# Editing a nanobody against ribosomal protein bS6

The target was bS6 from Sediminispirochaeta, a protein of the small ribosomal subunit. The site covered several β-strands and adjoining loops, mixing hydrophobic and charged side chains. All structures and binding outcomes here were computed, not measured.

Target sequence: MRTYELTTIFKMSDEEFSKGKEFVSAELEKAGATIKSQEDKGIREFAYPIKKEKRGRYLYLETELNPAKVIDLERAFLLSDSVLKFLFVKKES

Starting nanobody: DVQLQESGGGLVQAGGSLRLSCAASGSISIFDFMGWWRQAPGKEREFVARIFSDGGTDLADSVKGRFTISIDSAENTLALQMNRLKPEDTAVYYCFAFDNASYWGQGTQVTVSS

Predicted starting complex, target first:
């Protein structure tokens, strides 16, 4: 188990944000991860539009998870319509 | 295929200051955010600071009030001003940029002596 910073970016509407948060939480739970904290970083403009979206809503998470599960989570997030962008960065143990 | 190159690292006494720069081979205006991570010997990489394209910043608690992150659009560079340096700030500092893909620099060594 290692601690990761996970940045997730969703579509702006309250509906899409809630749907995306539920999806990310479910996938993390399925991978056996522990969410240590999460922070809504708010809506920010993209440098370039993504799938017609000019802005996204950022959710920052600190999570403990097995490093072997990161690839599976990344694959799930890439296939999702709910997650516009994401980034895992391993923190110090 | 953006390339990032850090500079400005070195040896400095505790309490001193150092300014890191990160040059990009392409326009930095394409990134959603840029930032700095660091890795000390025997430790995993940790977040230091990031700056978003809208000018917002985020800093680790351990460096708040001591470090300032900024972008110089005219020079096409990211900077990290590090003040009141402590021995625990000793690490390799990596420049990072994100536009859906992740780009990491090669790192620059910062050593803070007591």
């Amino acid at each position: 188990m290692r601690t990761y910073e996970l940045t997730t970016i969703f579509k702006m509407s309250d509906e899409e944000f809630s749907k995306g948060k539920e999806f990310v939480s479910a996938e993390l739970e399925k991978a056996g991860a522990t969410i240590k904290s999460q922070e809504d970083k708010g809506i920010r403009e993209f440098a370039y539009p993504i799938k017609k979206e000019k802005r996204g809503r950022y959710l920052y998470l600190e999570t403990e998870l097995n490093p072997a599960k990161v690839i599976d989570l990344e694959r799930a997030f890439l296939l999702s319509d709910s997650v516009l962008k994401f980034l895992f960065v391993k923190k110090e143990s | 295929d953006v390339q990032l190159q850090e500079s400005g690292g070195g040896l400095v006494q505790a309490g001193g200051s150092l300014r890191l720069s990160c040059a990009a081979s392409g326009s930095i205006s394409i990134f959603d955010f840029m930032g700095w991570w660091r890795q000390a010997p025997g430790k995993e990489r940790e977040f230091v600071a990031r700056i978003f394209s809208d000018g917002g910043t985020d800093l680790a608690d351990s460096v708040k009030g001591r470090f300032t992150i900024s972008i110089d659009s005219a020079e096409n560079t990211l900077a990290l001003q590090m003040n009141r340096l402590k021995p625990e700030d000793t690490a390799v500092y990596y420049c990072f940029a994100f536009d859906n893909a992740s780009y990491w620099g090669q790192g620059t060594q910062v050593t803070v002596s007591s």

Numbering runs sequentially along each chain, without an antibody scheme. Initially, the binder's CDR1 lay by target Ala47, Tyr48 and Lys85, CDR2 by Lys41, Arg44 and Tyr58, and CDR3 by Lys85 and Leu87. Its framework covered target Val89 through Glu92. Each round edited the reference, meaning the best design so far.

## Round 1: N100D

N100D, in CDR3, scored above the starting design and became the reference. Asn100 had only grazed target Lys85, whereas the similarly sized, negative aspartate formed a salt bridge with it. Binder Gln39, Arg45 and Ser53 also gained polar contacts, so the bridge may not explain everything.

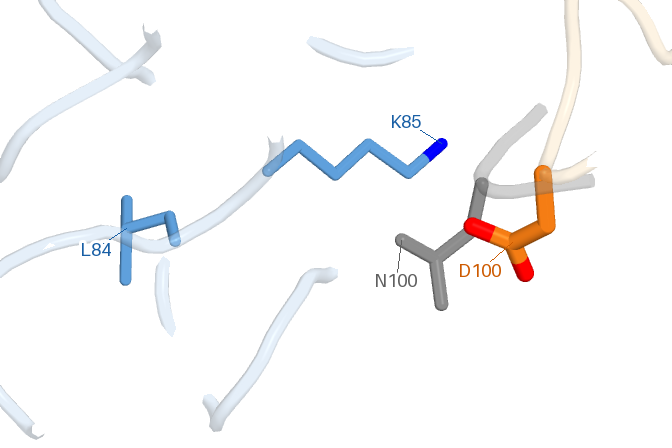
N100D near target Leu84 and Lys85, with the old side chain gray, the new one orange and target residues blue. These views use one predicted model apiece and draw its polar contacts as dashes; the text follows the consensus of the predictions, so the two can differ.

## Round 2: F98W

F98W, also in CDR3, came out behind in the prediction. Phe98 had rested against target Leu87. The variant could not be placed reliably, leaving the larger ring's contacts unknown.

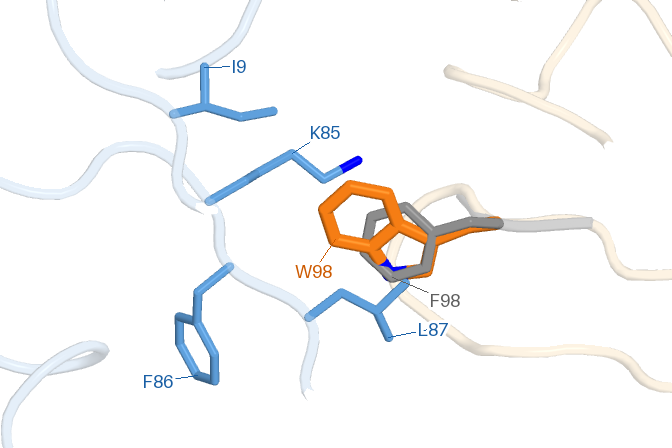
F98W with target Ile9, Lys85, Phe86 and Leu87.

## Round 3: F33W

F33W was expected to reduce affinity sharply. Phe33, in CDR1, had only brushed target Leu87, and the variant's pose was uncertain. That slight contact does not explain so large a loss.

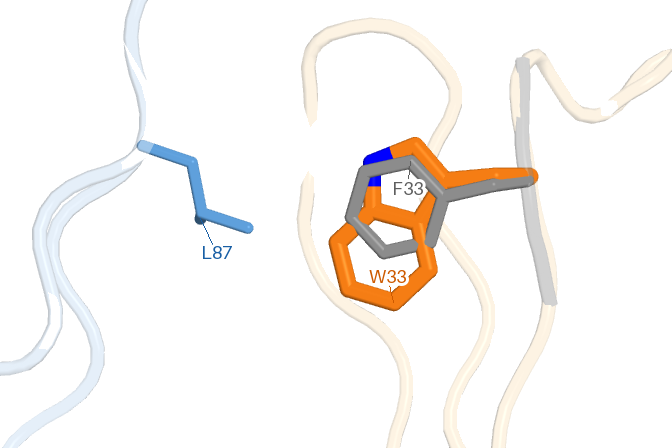
F33W overlaid on the earlier pose, beside target Leu87.

## Round 4: F52N

F52N scored far below the reference. Phe52, in CDR2, had lain against target Arg44 and Tyr58, both good partners for an aromatic ring. No dependable pose emerged, but a small amide probably could not cover that surface.

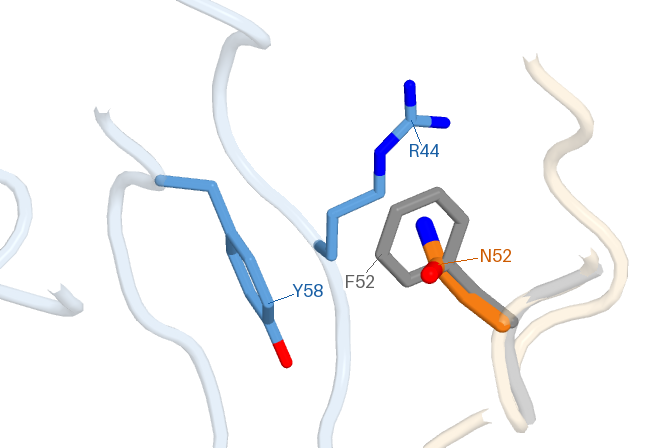
F52N overlaid on the earlier pose, with target Arg44 and Tyr58.

## Round 5: R50Y/F52S/S102Y

R50Y/F52S/S102Y was expected to be a much weaker binder. Arg50 had hydrogen-bonded to target Thr7 and leaned on Tyr60, while binder Ser102 had skimmed target Leu87. The Phe52 ring was also removed. With three edits and no trustworthy pose, the loss could not be apportioned.

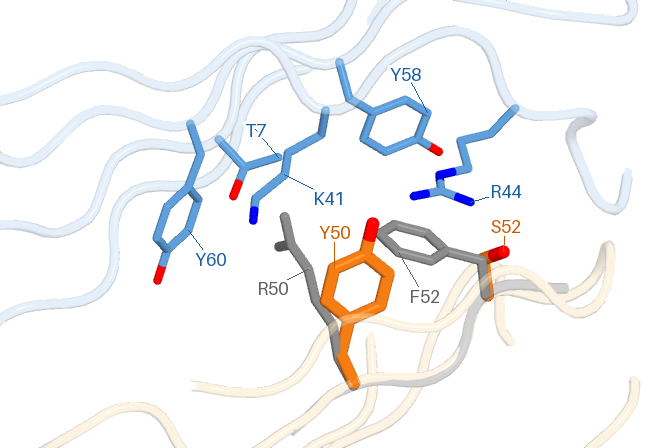
R50Y/F52S overlaid on the earlier pose, with target Thr7, Arg44, Tyr58 and Tyr60.

## Round 6: S53A

S53A, in CDR2, scored below the reference. Ser53 had hydrogen-bonded to the backbone of target Glu45 and Ala47. Alanine lacks the hydroxyl, a plausible cause, although the variant's placement was unresolved.

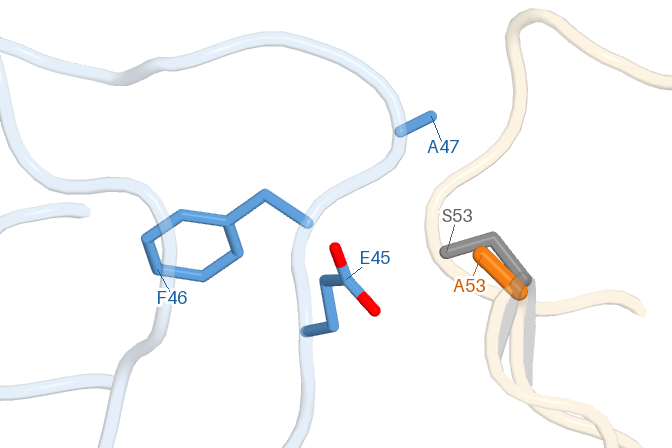
S53A beside target Glu45, Phe46 and Ala47.

## Round 7: D58Q

D58Q came out far behind in the prediction. Asp58, in CDR2, had formed a salt bridge with target Lys41. The new pose was unreliable, but neutral glutamine cannot supply that charge pairing.

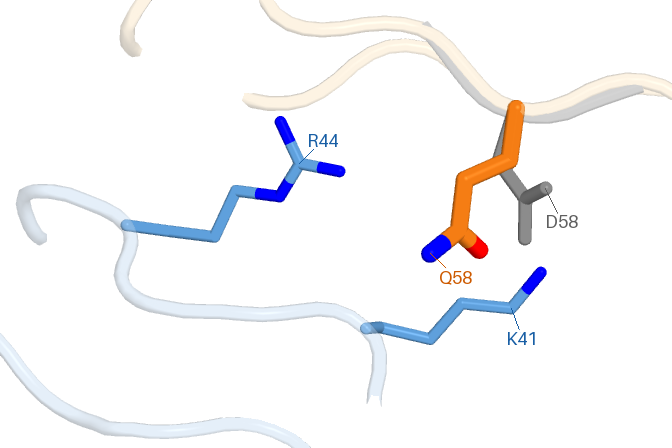
D58Q overlaid on the earlier pose, with target Lys41 and Arg44.

## Round 8: D58R/F98I

D58R/F98I was expected to reduce affinity greatly. It put a positive charge where Asp58 had paired with target Lys41, and removed the ring lying on target Leu87. Either edit could have hurt, and no convincing pose emerged.

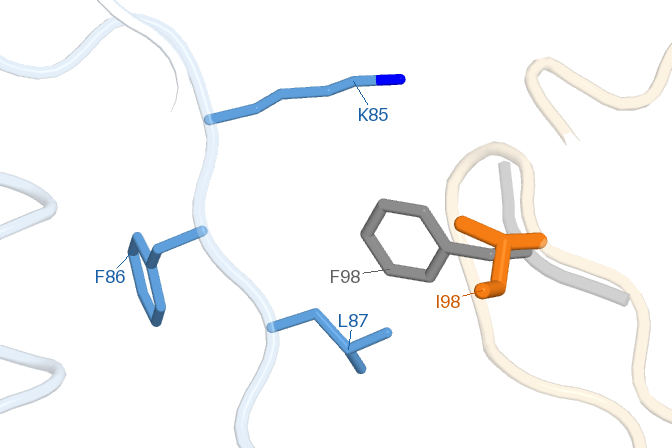
F98I overlaid on the earlier pose, with target Lys85, Phe86 and Leu87.

## Round 9: D32S/F52R/G56F

D32S/F52R/G56F scored far below the reference. It removed Asp32's salt bridge to target Lys85, replaced Phe52 with a cation beside target Arg44, and enlarged nearby Gly56. Repulsion or crowding was plausible, but the complex was too uncertain to tell.

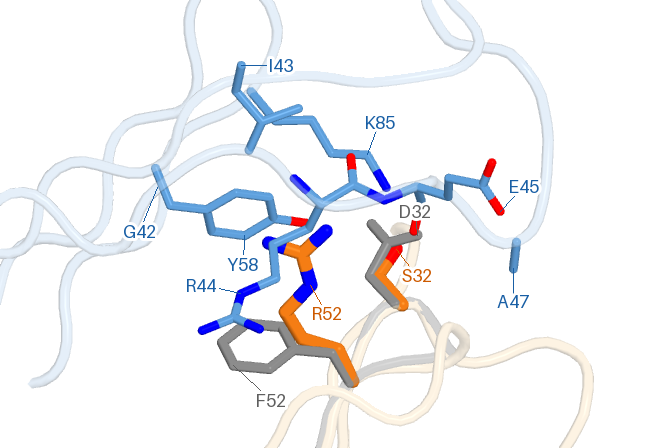
D32S/F52R overlaid on the earlier pose, with target Arg44, Tyr58 and Lys85.

## Round 10: D99Y

With D99Y, in CDR3, the nanobody was expected to be a far weaker binder. Asp99 had hydrogen-bonded to target Lys85 through its backbone, which tyrosine retains, so that contact does not explain the loss. The variant had no reliable placement.

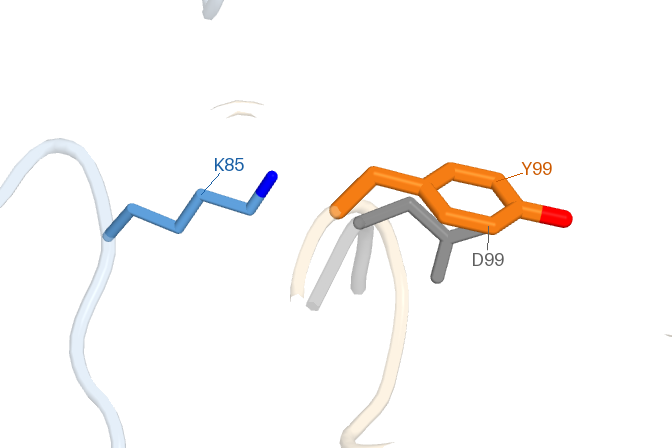
D99Y beside target Lys85.

## Round 11: F31M/D32F/F98W

F31M/D32F/F98W came out far ahead in the prediction and became the reference. Met31, like Phe31, only grazed target Ala47. Phe32 gave up the salt bridge to target Lys85 but nestled against Phe46, Ile50 and that lysine. Trp98 extended beyond target Leu87 to Thr7, Ile9, Lys85 and Phe86.

Elsewhere, binder Trp37 gained contact with target Glu5, and binder Asp54 lost a hydrogen bond to the backbone of target Glu45. Broader nonpolar burial probably drove the gain. Since F98W alone had scored below its reference, any benefit from tryptophan apparently depended on the accompanying CDR1 edits.

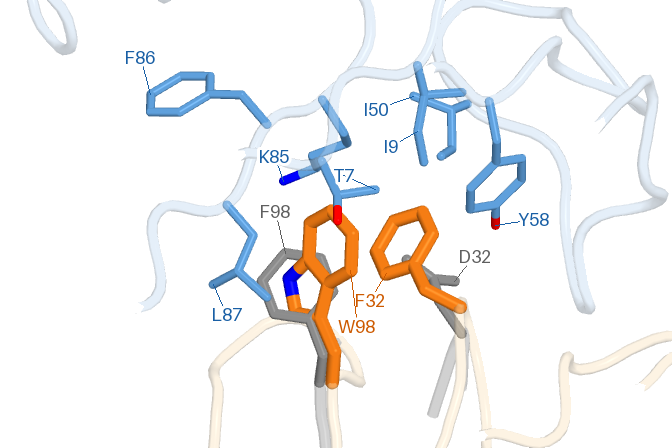
D32F/F98W with target Thr7, Ile9, Ile50, Lys85, Phe86 and Leu87.

## Round 12: F52W/W98E

F52W/W98E scored far below the new reference. It enlarged the ring against target Arg44 and Tyr58, and put a carboxylate on the largely nonpolar patch around target Ile9 and Leu87. Burying charge is costly, but the pose was doubtful and neither edit was isolated.

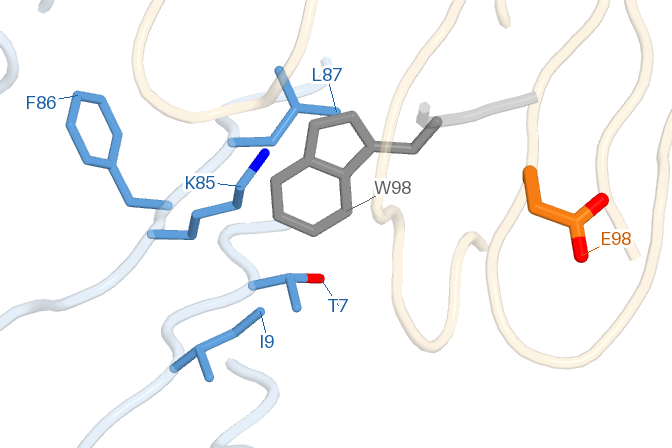
W98E with target Thr7, Ile9, Lys85, Phe86 and Leu87.

## Round 13: D54N

D54N, in CDR2, was expected to reduce affinity steeply. Asp54 had formed a salt bridge with target Arg44. Asparagine keeps the shape without the charge, suggesting that the charge mattered, though the variant could not be positioned with confidence.

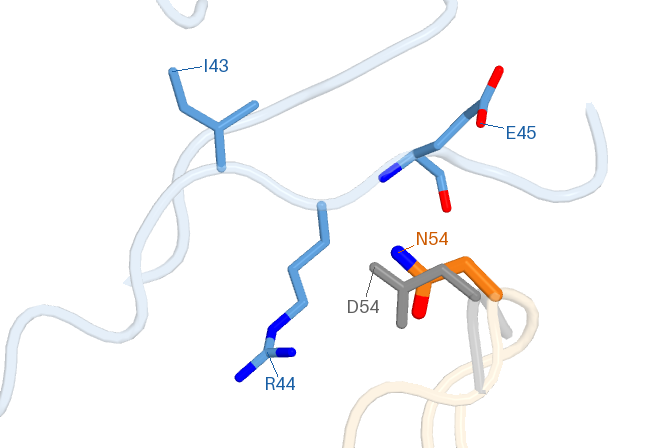
D54N beside target Ile43, Arg44 and Glu45.

## Round 14: S29L/F32L

S29L/F32L, in CDR1, was expected to enhance affinity and was carried forward as the reference. Leu29 skimmed target Ala47 as serine had. Leu32 kept phenylalanine's contact with target Phe46 but lost those with Ile50 and Lys85. These contacts do not explain the gain.

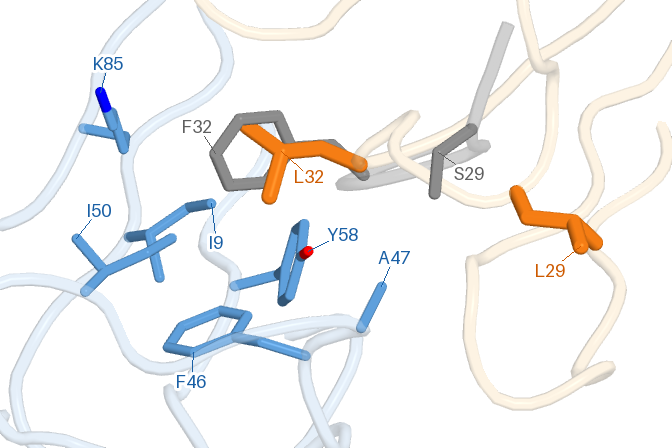
S29L/F32L with target Phe46, Ala47, Ile50 and Lys85.

## Round 15: G56I

G56I, in CDR2, came out far behind in the prediction. Isoleucine pressed against target Arg44, which glycine had hardly reached. However, binder Asp54 lost its salt bridge to that arginine, and binder Asp58 no longer lay snugly against target Lys41. The added bulk seemingly disturbed its neighbours.

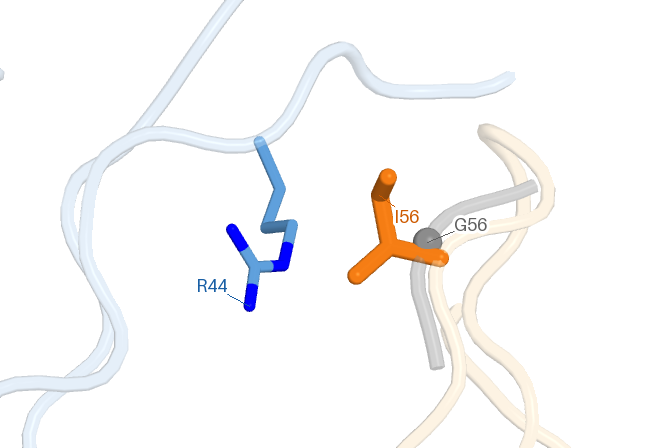
G56I beside target Arg44.

## Round 16: I30R/L32D/W98F

I30R/L32D/W98F scored far below the reference. Arg30 hydrogen-bonded to target Tyr48, which isoleucine had only brushed. Asp32 traded contact with target Phe46 for the Lys85 salt bridge, and Phe98 reached only target Lys85 and Leu87. Binder Gln39 and Asp99 regained hydrogen bonds too. The polar gains apparently could not replace the lost nonpolar coverage.

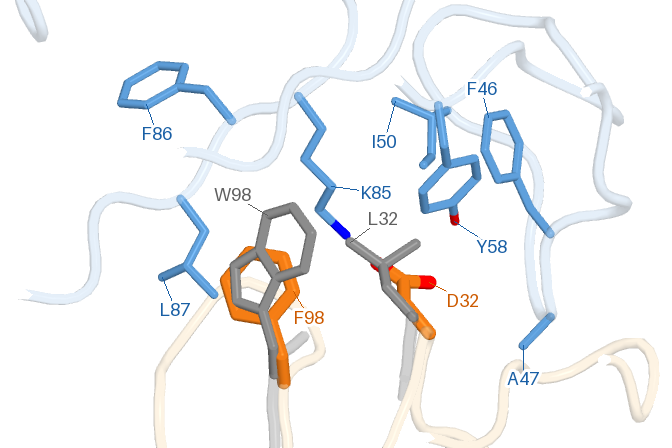
L32D/W98F with target Phe46, Ile50, Lys85, Phe86 and Leu87.

## Round 17: L29I/F52Y/D58Q

L29I/F52Y/D58Q was expected to be a much weaker binder. Ile29 still grazed target Ala47, and Tyr52 kept the ring contacts while adding a hydrogen bond to target Tyr60. Gln58 touched target Lys41 without a salt bridge. At target Glu5, binder Arg50 gained a salt bridge and binder Trp37 lost a hydrogen bond. Given round 7, D58Q was the likeliest cause.

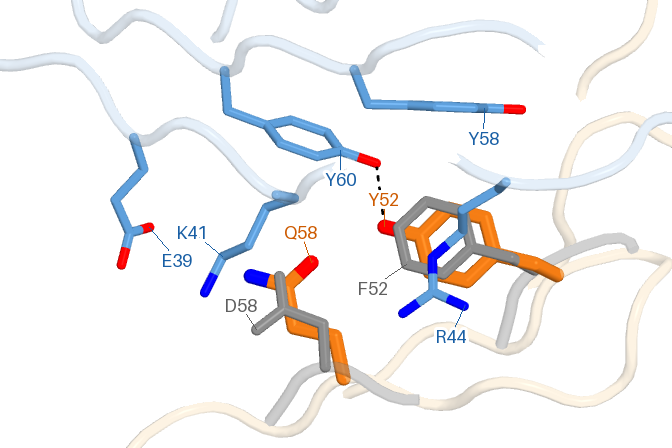
F52Y/D58Q with target Lys41, Arg44, Tyr58 and Tyr60.

## Round 18: S53D/D54Y/D100W

S53D/D54Y/D100W came out far behind in the prediction, without a credible pose. It replaced the serine bonded to the backbone of target Glu45 and the aspartates paired with target Arg44 and Lys85. Earlier single edits had favored all three original residues, so several losses may have combined.

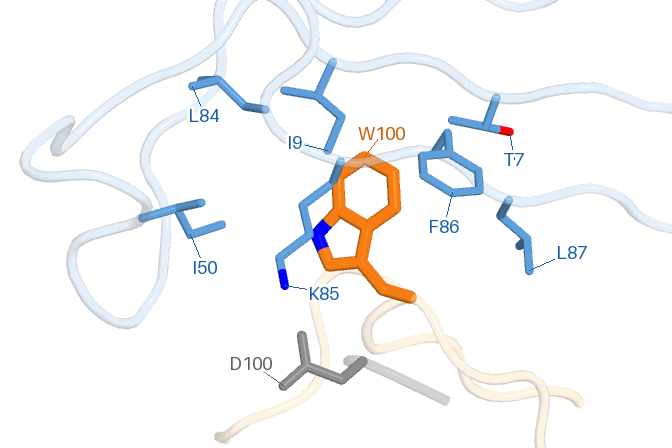
D100W overlaid on the earlier pose, with target Leu84, Lys85, Phe86 and Leu87.

## Round 19: S53T/F96M

S53T/F96M scored below the reference. Thr53 touched target Ala47 but lacked serine's hydrogen bond to the Glu45 backbone. In CDR3, Met96 only skimmed target Leu87 and Val89, whereas phenylalanine had sat firmly on Leu87. Binder Asp58 also loosened against target Lys41. Either edit could have been responsible.

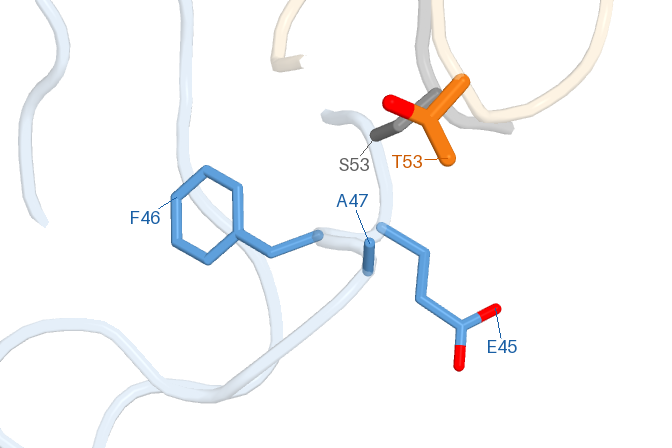
S53T beside target Glu45, Phe46 and Ala47.

## The final design

The best design was the one from round 14, carrying S29L/F31M/D32L/F98W/N100D relative to the start. It scored far above the starting nanobody, and its interface was predicted with moderate confidence.

Final nanobody: DVQLQESGGGLVQAGGSLRLSCAASGSILIMLFMGWWRQAPGKEREFVARIFSDGGTDLADSVKGRFTISIDSAENTLALQMNRLKPEDTAVYYCFAWDDASYWGQGTQVTVSS

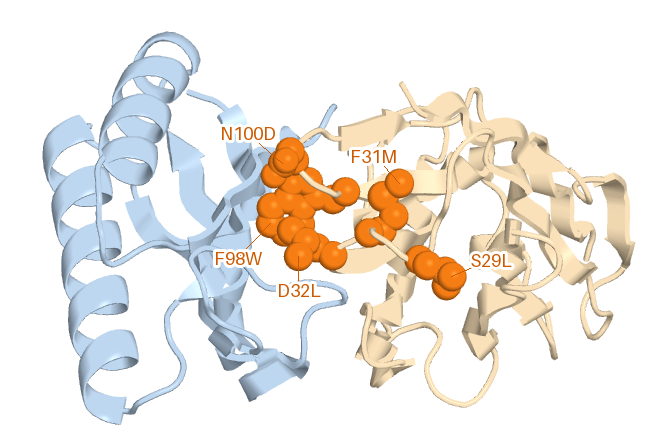
The final complex, with the target pale blue, the binder pale orange and side chains differing from the start as orange spheres.

## What this target wants

The predictions favored aspartates facing the target's positive charges: binder Asp54 at Arg44, Asp58 at Lys41 and Asp100 at Lys85. Neutral amides scored below aspartate at each position.

They also favored nonpolar coverage, with binder Trp98 over target Thr7, Ile9, Phe86 and Leu87, together with binder Leu32 against target Phe46. Tryptophan was favored only alongside the CDR1 edits, which included Met31. Binder Phe52 suited target Arg44 and Tyr58, and binder Ser53 suited the Glu45 backbone. Binder Phe96 on target Leu87, Arg50 on target Tyr60, and framework Trp37, Glu44, Arg45 and Trp104 completed the interface, though none was tested alone.

The predictions argued against removing those acidic charges, losing the ring at binder position 52, or adding bulk at positions 33, 56 and 99. Extra contacts did not pay when they came at the cost of the CDR2 salt bridges or the nonpolar coverage.